# Mutating a nanobody against deazaflavin-dependent nitroreductase

The target was deazaflavin-dependent nitroreductase from Actinomycetes.

Target sequence: MAYLRIDGKLIVIGSFAGADVNPAWVHNLRANPAAHVEIGTESFDVIARELPPAERDAAFPKITAAAPGFGDYQAKTTRVIPLFELQPTN

Starting nanobody, numbered sequentially along the chain: QVQLVESGGGLVQAGGSLRLSCAASESIYRFIAMGWFRQAPGPEREFVATIFFGDGMRYYRNSVKGRFTISRDNAKNTVYLQMNNMKPEDTAVYYCAAEAHDEEDPPKEEYYWGQGTQVTVSS

Here is the predicted structure of the unmutated complex.
């Protein structure tokens, strides 16, 4: 699962392929944060904002409460899993 | 161990359409996501589109919005990229990519890439 709604915000978890290899999709989000998203029947334009460390740390317990497997996953990897807020632009 | 086999590339006139396929050699229930990247002449592969398998979220680079659609057929372990209204700037080698878990405990992320398929759009 790649996204959750947390406190009314759409949060994307940066676990898809090649985060440290150019052109990984995480690298592309950092470089080109404007994107188009489709979820179910909804579609909207967004700007992806990577959460700073303090906000990421604050959000992670809420994410693990909603998706308990992600807490175990982060604990078992040395990579800090980045989080992005997808902010609608329209 | 997992192999991704791309097909559907070729030559198309501007404004035309192509459909790319990426078939996985194993059941995609192990995959978190599959997607497409492309590399034009130049140093970087750029992200094109991703589909996430848990919730079906689709995520597109803005320049292909409304023209490209990513989809999946779980029974065939296949992801598609429908490319409509193609432009010369879409010319690139298109690579399928997948993120999966292995069967370890704890599971480790594994990343797979296809060999690429050439797409050429003539003006």
């Amino acid at each position: 699962m790649a996204y959750l709604r947390i406190d009314g915000k759409l949060i994307v978890i940066g676990s898809f392929a090649g985060a440290d290899v150019n052109p990984a999709w995480v690298h592309n989000l950092r470089a080109n944060p404007a994107a188009h998203v489709e979820i179910g029947t909804e579609s909207f334009d967004v700007i992806a904002r990577e959460l700073p460390p303090a906000e990421r740390d604050a959000a992670f317990p809420k994410i693990t409460a909603a998706a308990p497997g992600f807490g175990d996953y982060q604990a078992k990897t040395t990579r800090v899993i980045p989080l992005f807020e997808l902010q609608p632009t329209n | 161990q997992v192999q991704l086999v791309e097909s559907g590339g070729g030559l198309v006139q501007a404004g035309g359409s192509l459909r790319l396929s990426c078939a996985a050699s194993e059941s995609i229930y192990r995959f978190i996501a599959m997607g497409w990247f492309r590399q034009a002449p130049g140093p970087e592969r750029e992200f094109v589109a991703t589909i996430f398998f848990g919730d079906g979220m689709r995520y597109y680079r803005n320049s292909v919005k409304g023209r490209f659609t990513i989809s999946r057929d779980n029974a065939k372990n296949t992801v598609y990229l429908q490319m409509n209204n193609m432009k010369p700037e879409d010319t690139a080698v298109y690579y399928c990519a997948a993120e999966a878990h292995d069967e370890e405990d704890p599971p480790k992320e594994e990343y797979y890439w296809g060999q690429g398929t050439q797409v050429t759009v003539s003006s």

Every structure and binding outcome here was computed, and none was measured in an experiment.

## G54S

With G54S, predicted binding was essentially unchanged, and the starting design remained the incumbent, the best so far. Gly54 in the binder's CDR2 had no consistent contact, and serine only grazed the target's Ala2, apparently too lightly to matter.

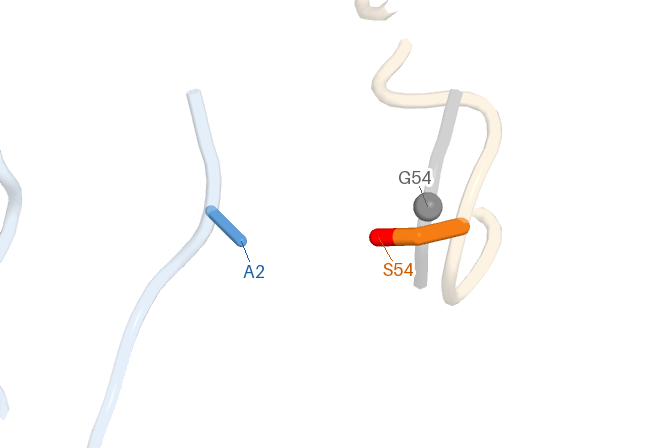
G54S beside the target's Ala2, with the old side chain gray, the new one orange and target residues blue, as in all the close-ups. Only one of the repeated predictions is pictured each time, with dashes for its possible hydrogen bonds; the text goes by what most predictions agree on, which may be fewer bonds.

## D105E

D105E scored level with the incumbent and was not kept. Asp105 in CDR3 had formed a salt bridge with the target's Lys76, whereas the longer glutamate found no lasting partner. The binder's Pro107 gained packing against the target's Tyr73, so either this offset the loss or the salt bridge had contributed little.

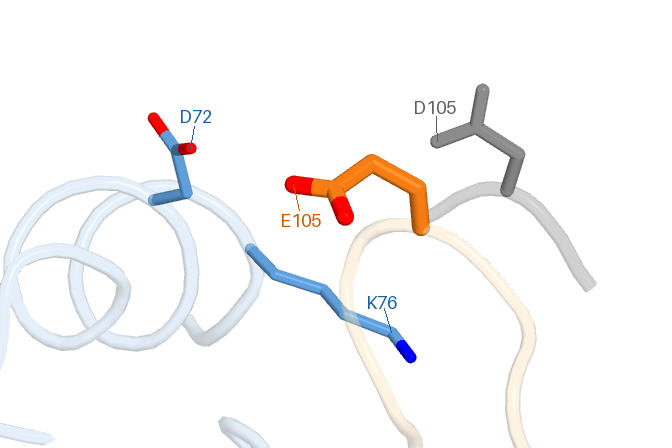
D105E with the target's Asp72 and Lys76.

## D55V/Y111T

The model judged D55V/Y111T less likely to bind than the incumbent and could not place it reliably. Asp55 in CDR2 had rested against the target's Tyr3, while Tyr111 in CDR3 had no regular contact. Replacing an interface carboxylate with a branched hydrocarbon may have hurt, but the mutations were not separated. Both were dropped.

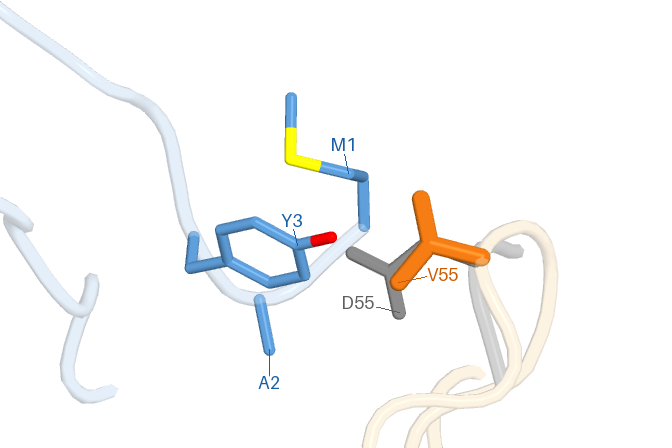
D55V laid onto the incumbent's pose, near the target's Met1, Ala2 and Tyr3.

## Y59D/H101F

Predicted binding was much weaker for Y59D/H101F, which had no dependable pose and was discarded. Tyr59 in CDR2 had lain against a hydrophobic patch formed by the target's Leu29, Ala35, Val37 and Leu86. Aspartate would cover little of that patch and bring a charge that is costly to bury. This was the likelier cause, since His101 in CDR3 had no stable contact to lose.

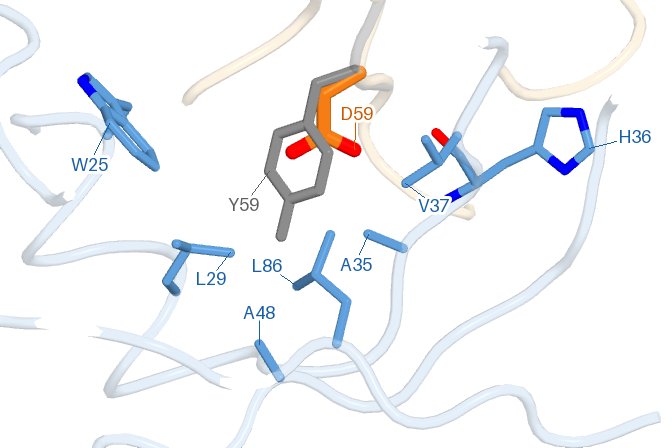
Y59D laid onto the incumbent's pose, among target residues including Leu29, Ala35, Val37 and Leu86.

## F52D/M57F/E109I/Y111D

F52D/M57F/E109I/Y111D scored below the incumbent, which stayed, and its placement was uncertain. In CDR2, Phe52 had packed against the target's Ala2 and Trp25, and Met57 against its Tyr3, Val37 and Ile39. A charge at 52 or a rigid ring at 57 could have spoiled this largely nonpolar fit. In CDR3, Glu109 had only brushed the target's Ser15, and Tyr111 had no persistent partner.

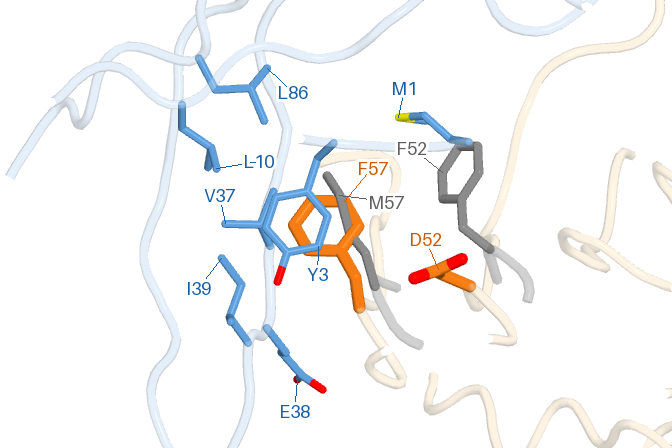
M57F and F52D with target residues including Tyr3, Val37 and Ile39.

## M34V/R58K/E99D/K108Q

Predicted binding was stronger with M34V/R58K/E99D/K108Q, and this candidate became the incumbent. In CDR3, Glu99 had scarcely reached the target's Phe16, but the shorter Asp99 hydrogen-bonded to the backbone of its Met1. Gln108 skimmed the target's Tyr73, where lysine had lacked a partner. In CDR2, Lys58 kept arginine's backbone-to-backbone hydrogen bond with the target's Glu38 but not its packing. Position 34 in CDR1 stayed out of the interface.

The binder's Ile32 and Phe52 also gained packing at the start of the target chain, while its framework loosened its contacts with the target's Ala24, Glu38 and Asp45. The new bond from Asp99 was a plausible contributor, although all four mutations arrived together.

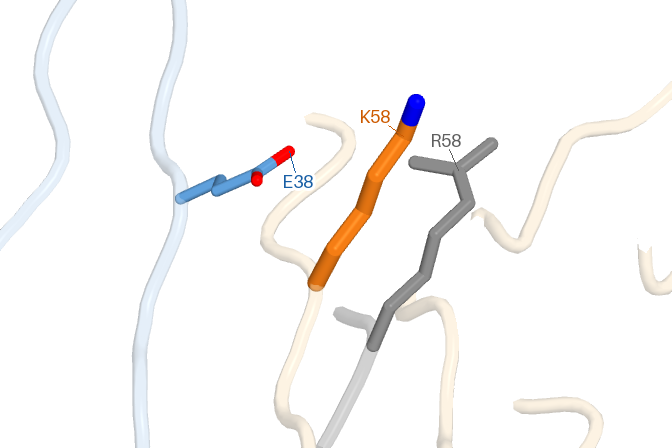
R58K next to the target's Glu38.

## Y111D

On its own, Y111D scored below the new incumbent and was rejected. The binder's Tyr111 now leaned on the target's Val21, and aspartate touched its Ala17 instead. Both neighbors are nonpolar, so a broad ring probably suited the area better than a small charged group.

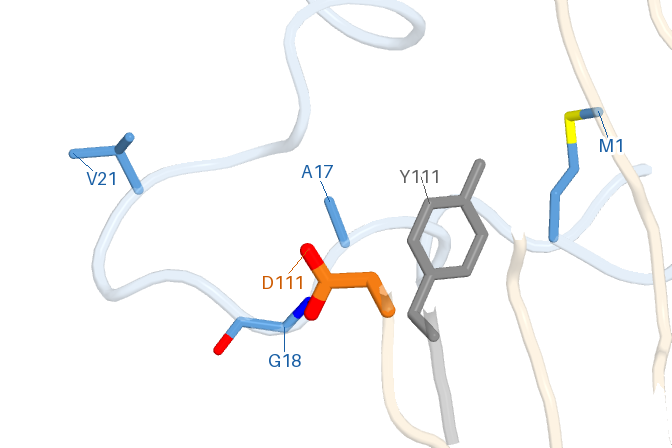
Y111D with the target's Met1, Ala17, Gly18 and Val21.

## D99S

D99S made the nanobody far less likely to bind, by the model, so aspartate stayed. Ser99 lost the hydrogen bond to the backbone of the target's Met1 and made only glancing contact there. A new bond from the binder's Tyr111 to the backbone of the target's Ser15 did not compensate. This single mutation showed that position 99 mattered, probably because serine lacked aspartate's reach and charge.

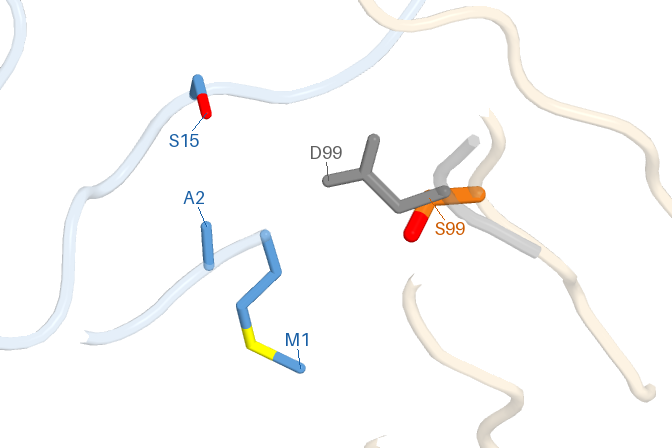
D99S with the target's Met1, Ala2 and Ser15.

## T50H/H101Y

T50H/H101Y scored above the incumbent and replaced it. In CDR2, Thr50 had touched the target's Met1, whereas His50 packed against its Trp25. In CDR3, His101 had no regular partner, whereas Tyr101 lay against the target's Phe16 and Ala17. Each new ring met an aromatic neighbor, which may explain the gain.

The pose also shifted. The binder's Phe52 moved from the target's Met1 and Tyr3 to its Trp25, and the binder's Ile32 left the target's Ala2. Binder Asp55 gained a hydrogen bond to the backbone of that alanine, and framework Phe47 reached the target's Asn32. Neither mutation could be credited alone.

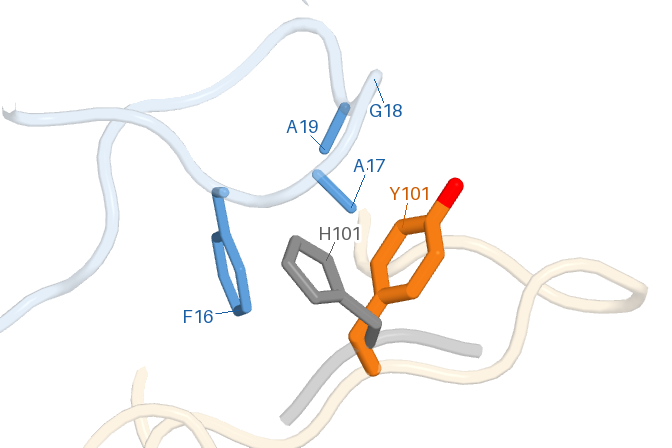
H101Y with the target's Phe16, Ala17, Gly18 and Ala19, the old binder laid onto the new pose.

## K58R/Y101E

Predicted binding became much weaker with K58R/Y101E, and the incumbent held. Arg58 preserved the backbone bond and packing with the target's Glu38, but not the salt bridge that Lys58 had by now formed. Glu101 gave up tyrosine's packing on the target's Phe16 and Ala17 for a hydrogen bond to its Tyr73.

Other hydrogen bonds to the target backbone disappeared too, from the binder's Asp55 to Ala2 and Tyr3, and from its Asp99 to Trp25. Losing the ring at 101 may have unsettled the wider interface, though the change at 58 could have contributed.

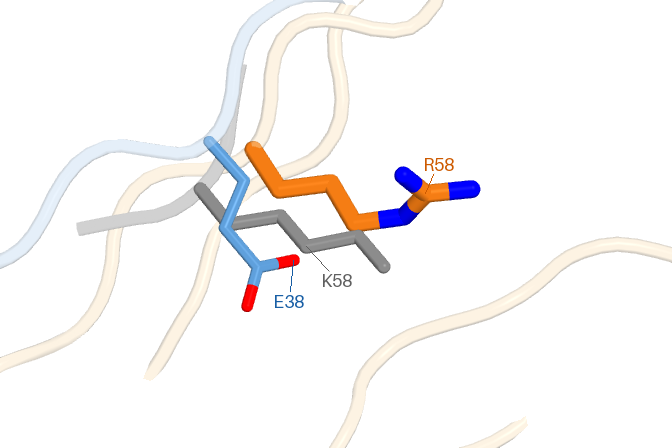
K58R beside the target's Glu38.

## D99A/Y101L

D99A/Y101L fell far below the incumbent, yielded no trustworthy pose and was set aside. In the shifted pose, the binder's Asp99 had packed against the target's Phe16, Pro23 and Ala24 and hydrogen-bonded to the backbone of its Ala24 and Trp25. Those residues begin a helix, where exposed backbone NH groups welcome a carboxylate. Alanine could not accept such bonds, and leucine at 101 removed the aromatic partner of the target's Phe16.

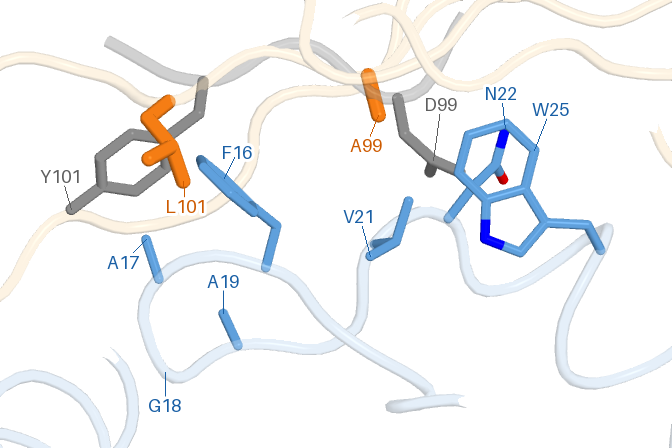
D99A and Y101L with target residues including Phe16, Ala17 and Trp25.

## F52V/K58Y

By the model, F52V/K58Y was far less likely to bind, and no clear binding mode emerged. The binder's Phe52 had spanned the target's Ala2, Val12 and Trp25, a space that valine was probably too small to fill. Tyrosine at 58 could in principle keep the backbone bond to the target's Glu38, but not lysine's salt bridge. Neither mutation was carried forward.

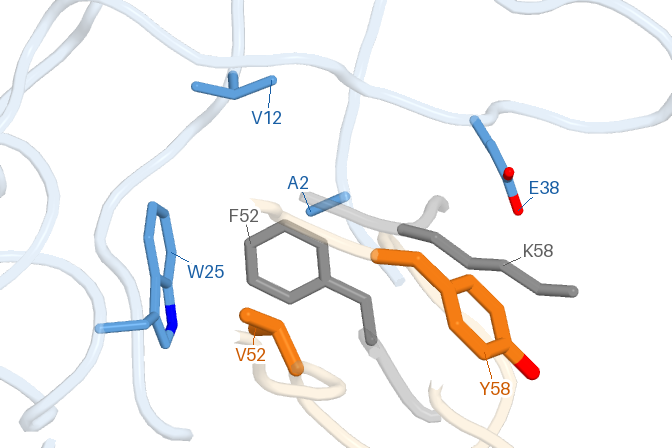
K58Y and F52V with the target's Ala2, Val12, Trp25 and Glu38.

## D55Y/Y111R

D55Y/Y111R had much weaker predicted binding and no reliable pose, leaving the incumbent in place. The binder's Asp55 had hydrogen-bonded to the backbone of the target's Ala2 and Tyr3, an arrangement that bulky tyrosine was unlikely to reproduce. Its Tyr111 had packed on the target's Ala24 and hydrogen-bonded to Asn28 in the same helix. Arginine replaced that ring with a flexible, charged chain, so either change could have been costly.

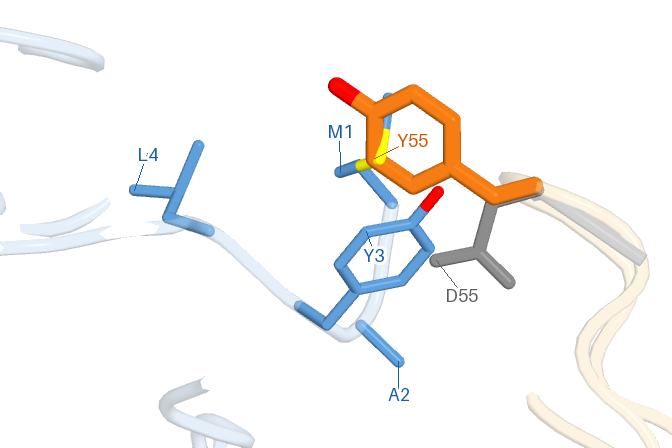
D55Y laid onto the incumbent's pose, beside the target's Met1, Ala2, Tyr3 and Leu4.

## I32V/A33V/D55P/Y111G

I32V/A33V/D55P/Y111G scored far below the incumbent, could not be positioned with confidence and was dropped. In CDR1, Ile32 had touched the target's Phe16 and Ala33 its Trp25, and both mutations there were modest changes in size. The other two were more drastic. Proline removed the carboxylate at 55 and constrained the backbone, while glycine stripped away the ring that had met the target's Ala24 and Asn28. Their separate effects could not be resolved.

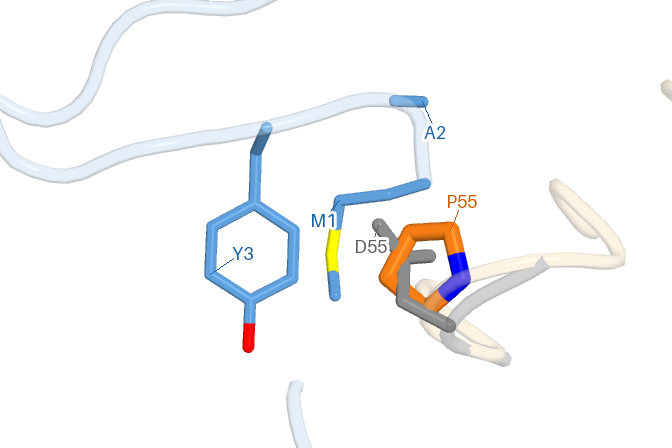
D55P laid onto the incumbent's pose, near the target's Met1, Ala2 and Tyr3.

## A33T/P107D/Q108R/E109I

With A33T/P107D/Q108R/E109I, predicted binding was again much weaker, and the incumbent remained. The pose moved, and Thr33 merely grazed the target's Met1 where alanine had packed on its Trp25. In CDR3, Pro107 had rested on the target's Phe16 and Ala19, but aspartate only skirted its Gly69 and Asp72. Ile109 lost glutamate's contact with the target's Val21. Gln108 had brushed that same valine, whereas Arg108 sat near the target's like-charged Lys76.

CDR2 contacts with the target's Tyr3, Glu38 and Leu86 also suffered. Lost packing and charge repulsion may both have played a part.

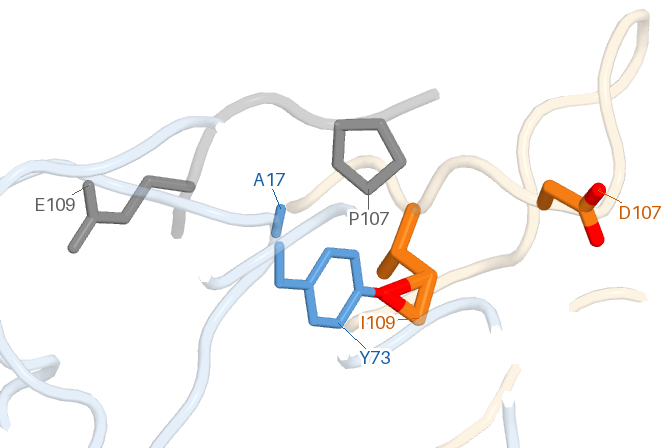
P107D and E109I with the target's Ala17 and Tyr73, the old binder laid onto the new pose.

## A33V

A33V alone scored far above the incumbent and took its place. Like alanine, Val33 packed against the target's Trp25, and its additional methyl groups probably fitted the indole ring more snugly. Farther away, the binder's Glu109 gained hydrogen bonds to the target's Asn22 and His27, although its Lys58 lost the salt bridge with the target's Glu38.

The same mutation had been part of the low-scoring I32V/A33V/D55P/Y111G candidate. A poor result for a combination had therefore concealed a useful member.

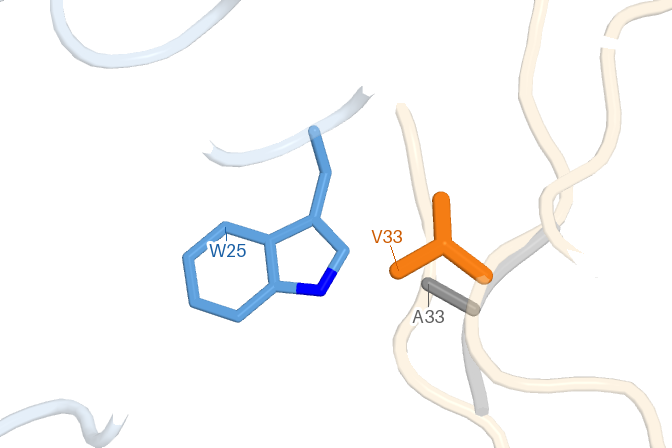
A33V against the target's Trp25.

## I32F/V33P/G56R/E109D

The model rated I32F/V33P/G56R/E109D far less likely to bind, and it was not adopted. Phe32 lost isoleucine's packing on the target's Phe16, while Pro33 still touched its Trp25. Arg56 in CDR2, like the glycine before it, made only marginal contact around the target's Glu38. Asp109 kept packing on the target's Val21 but lost glutamate's hydrogen bonds to its Asn22 and His27, plausibly because it was one carbon shorter. The binder's Asp55 also lost its bond to the backbone of the target's Tyr3, so the damage was spread widely.

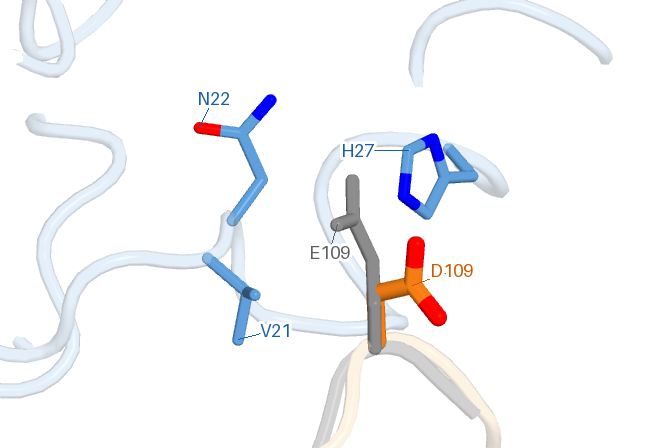
E109D with the target's Val21, Asn22 and His27.

## Y101W/Y111N

Y101W/Y111N ranked far below the incumbent in predicted binding and produced no convincing pose. The binder's Tyr101 had packed on the target's Phe16, and its Tyr111 on the target's Ala24. Tryptophan may have been too large for the first site, or asparagine too small and polar for the second. Both tyrosines were retained.

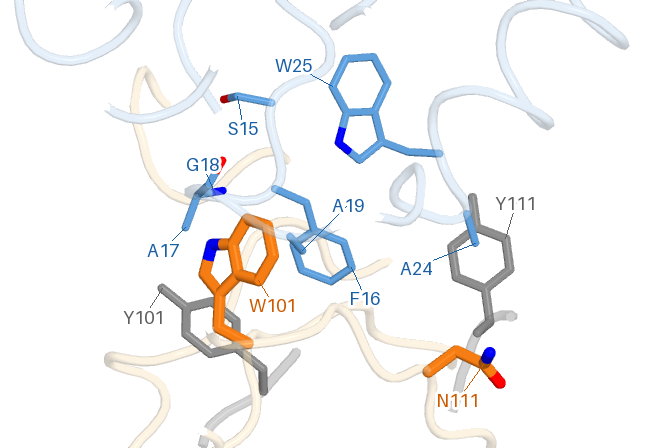
Y111N and Y101W laid onto the incumbent's pose, with target residues including Phe16, Ala17, Ala24 and Trp25.

## The resulting nanobody

The best design overall carried A33V/M34V/T50H/R58K/E99D/H101Y/K108Q. It scored far above the starting nanobody, and its interface was predicted with confidence.

Final sequence: QVQLVESGGGLVQAGGSLRLSCAASESIYRFIVVGWFRQAPGPEREFVAHIFFGDGMKYYRNSVKGRFTISRDNAKNTVYLQMNNMKPEDTAVYYCAADAYDEEDPPQEEYYWGQGTQVTVSS

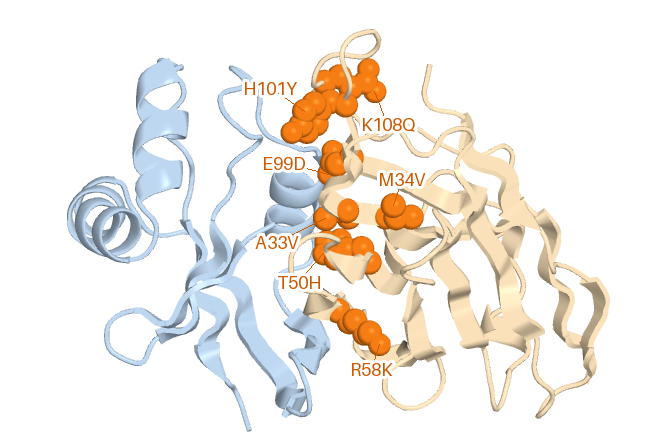
The whole final complex, with the target pale blue, the binder pale orange and the side chains that differ from the start as orange spheres.

## What this target wants from a binder

The predictions favored close nonpolar packing around the target's Trp25, supplied by the binder's Val33 and Phe52. The target's Phe16 was covered by binder Ile32, Tyr101 and Pro107, and its Ala24 by Tyr111. On a neighboring hydrophobic surface, binder Tyr59 met the target's Leu29, Ala35 and Val37, while flexible Met57 reached its Val12, Ile39 and Leu86.

The model also favored carboxylates of the appropriate length. Binder Asp99 bonded to the backbone at the start of the target's helix, Asp55 to the backbone of its Tyr3, and the longer Glu109 to its Asn22 and His27. Binder Lys58, Tyr60 and Asn62 hydrogen-bonded along the target strand bearing His36 and Glu38. From the framework, Lys65 added a salt bridge to the target's Asp45, and Phe47 packed on its Asn28 and Asn32.

Single mutations gave the firmest support to valine at 33, aspartate at 99 and tyrosine at 111, while the other preferences rested on contacts and combined mutations. The predictions argued against putting charges on the nonpolar patches, shrinking the aromatic side chains that covered them, or removing the carboxylates that held the target's backbone.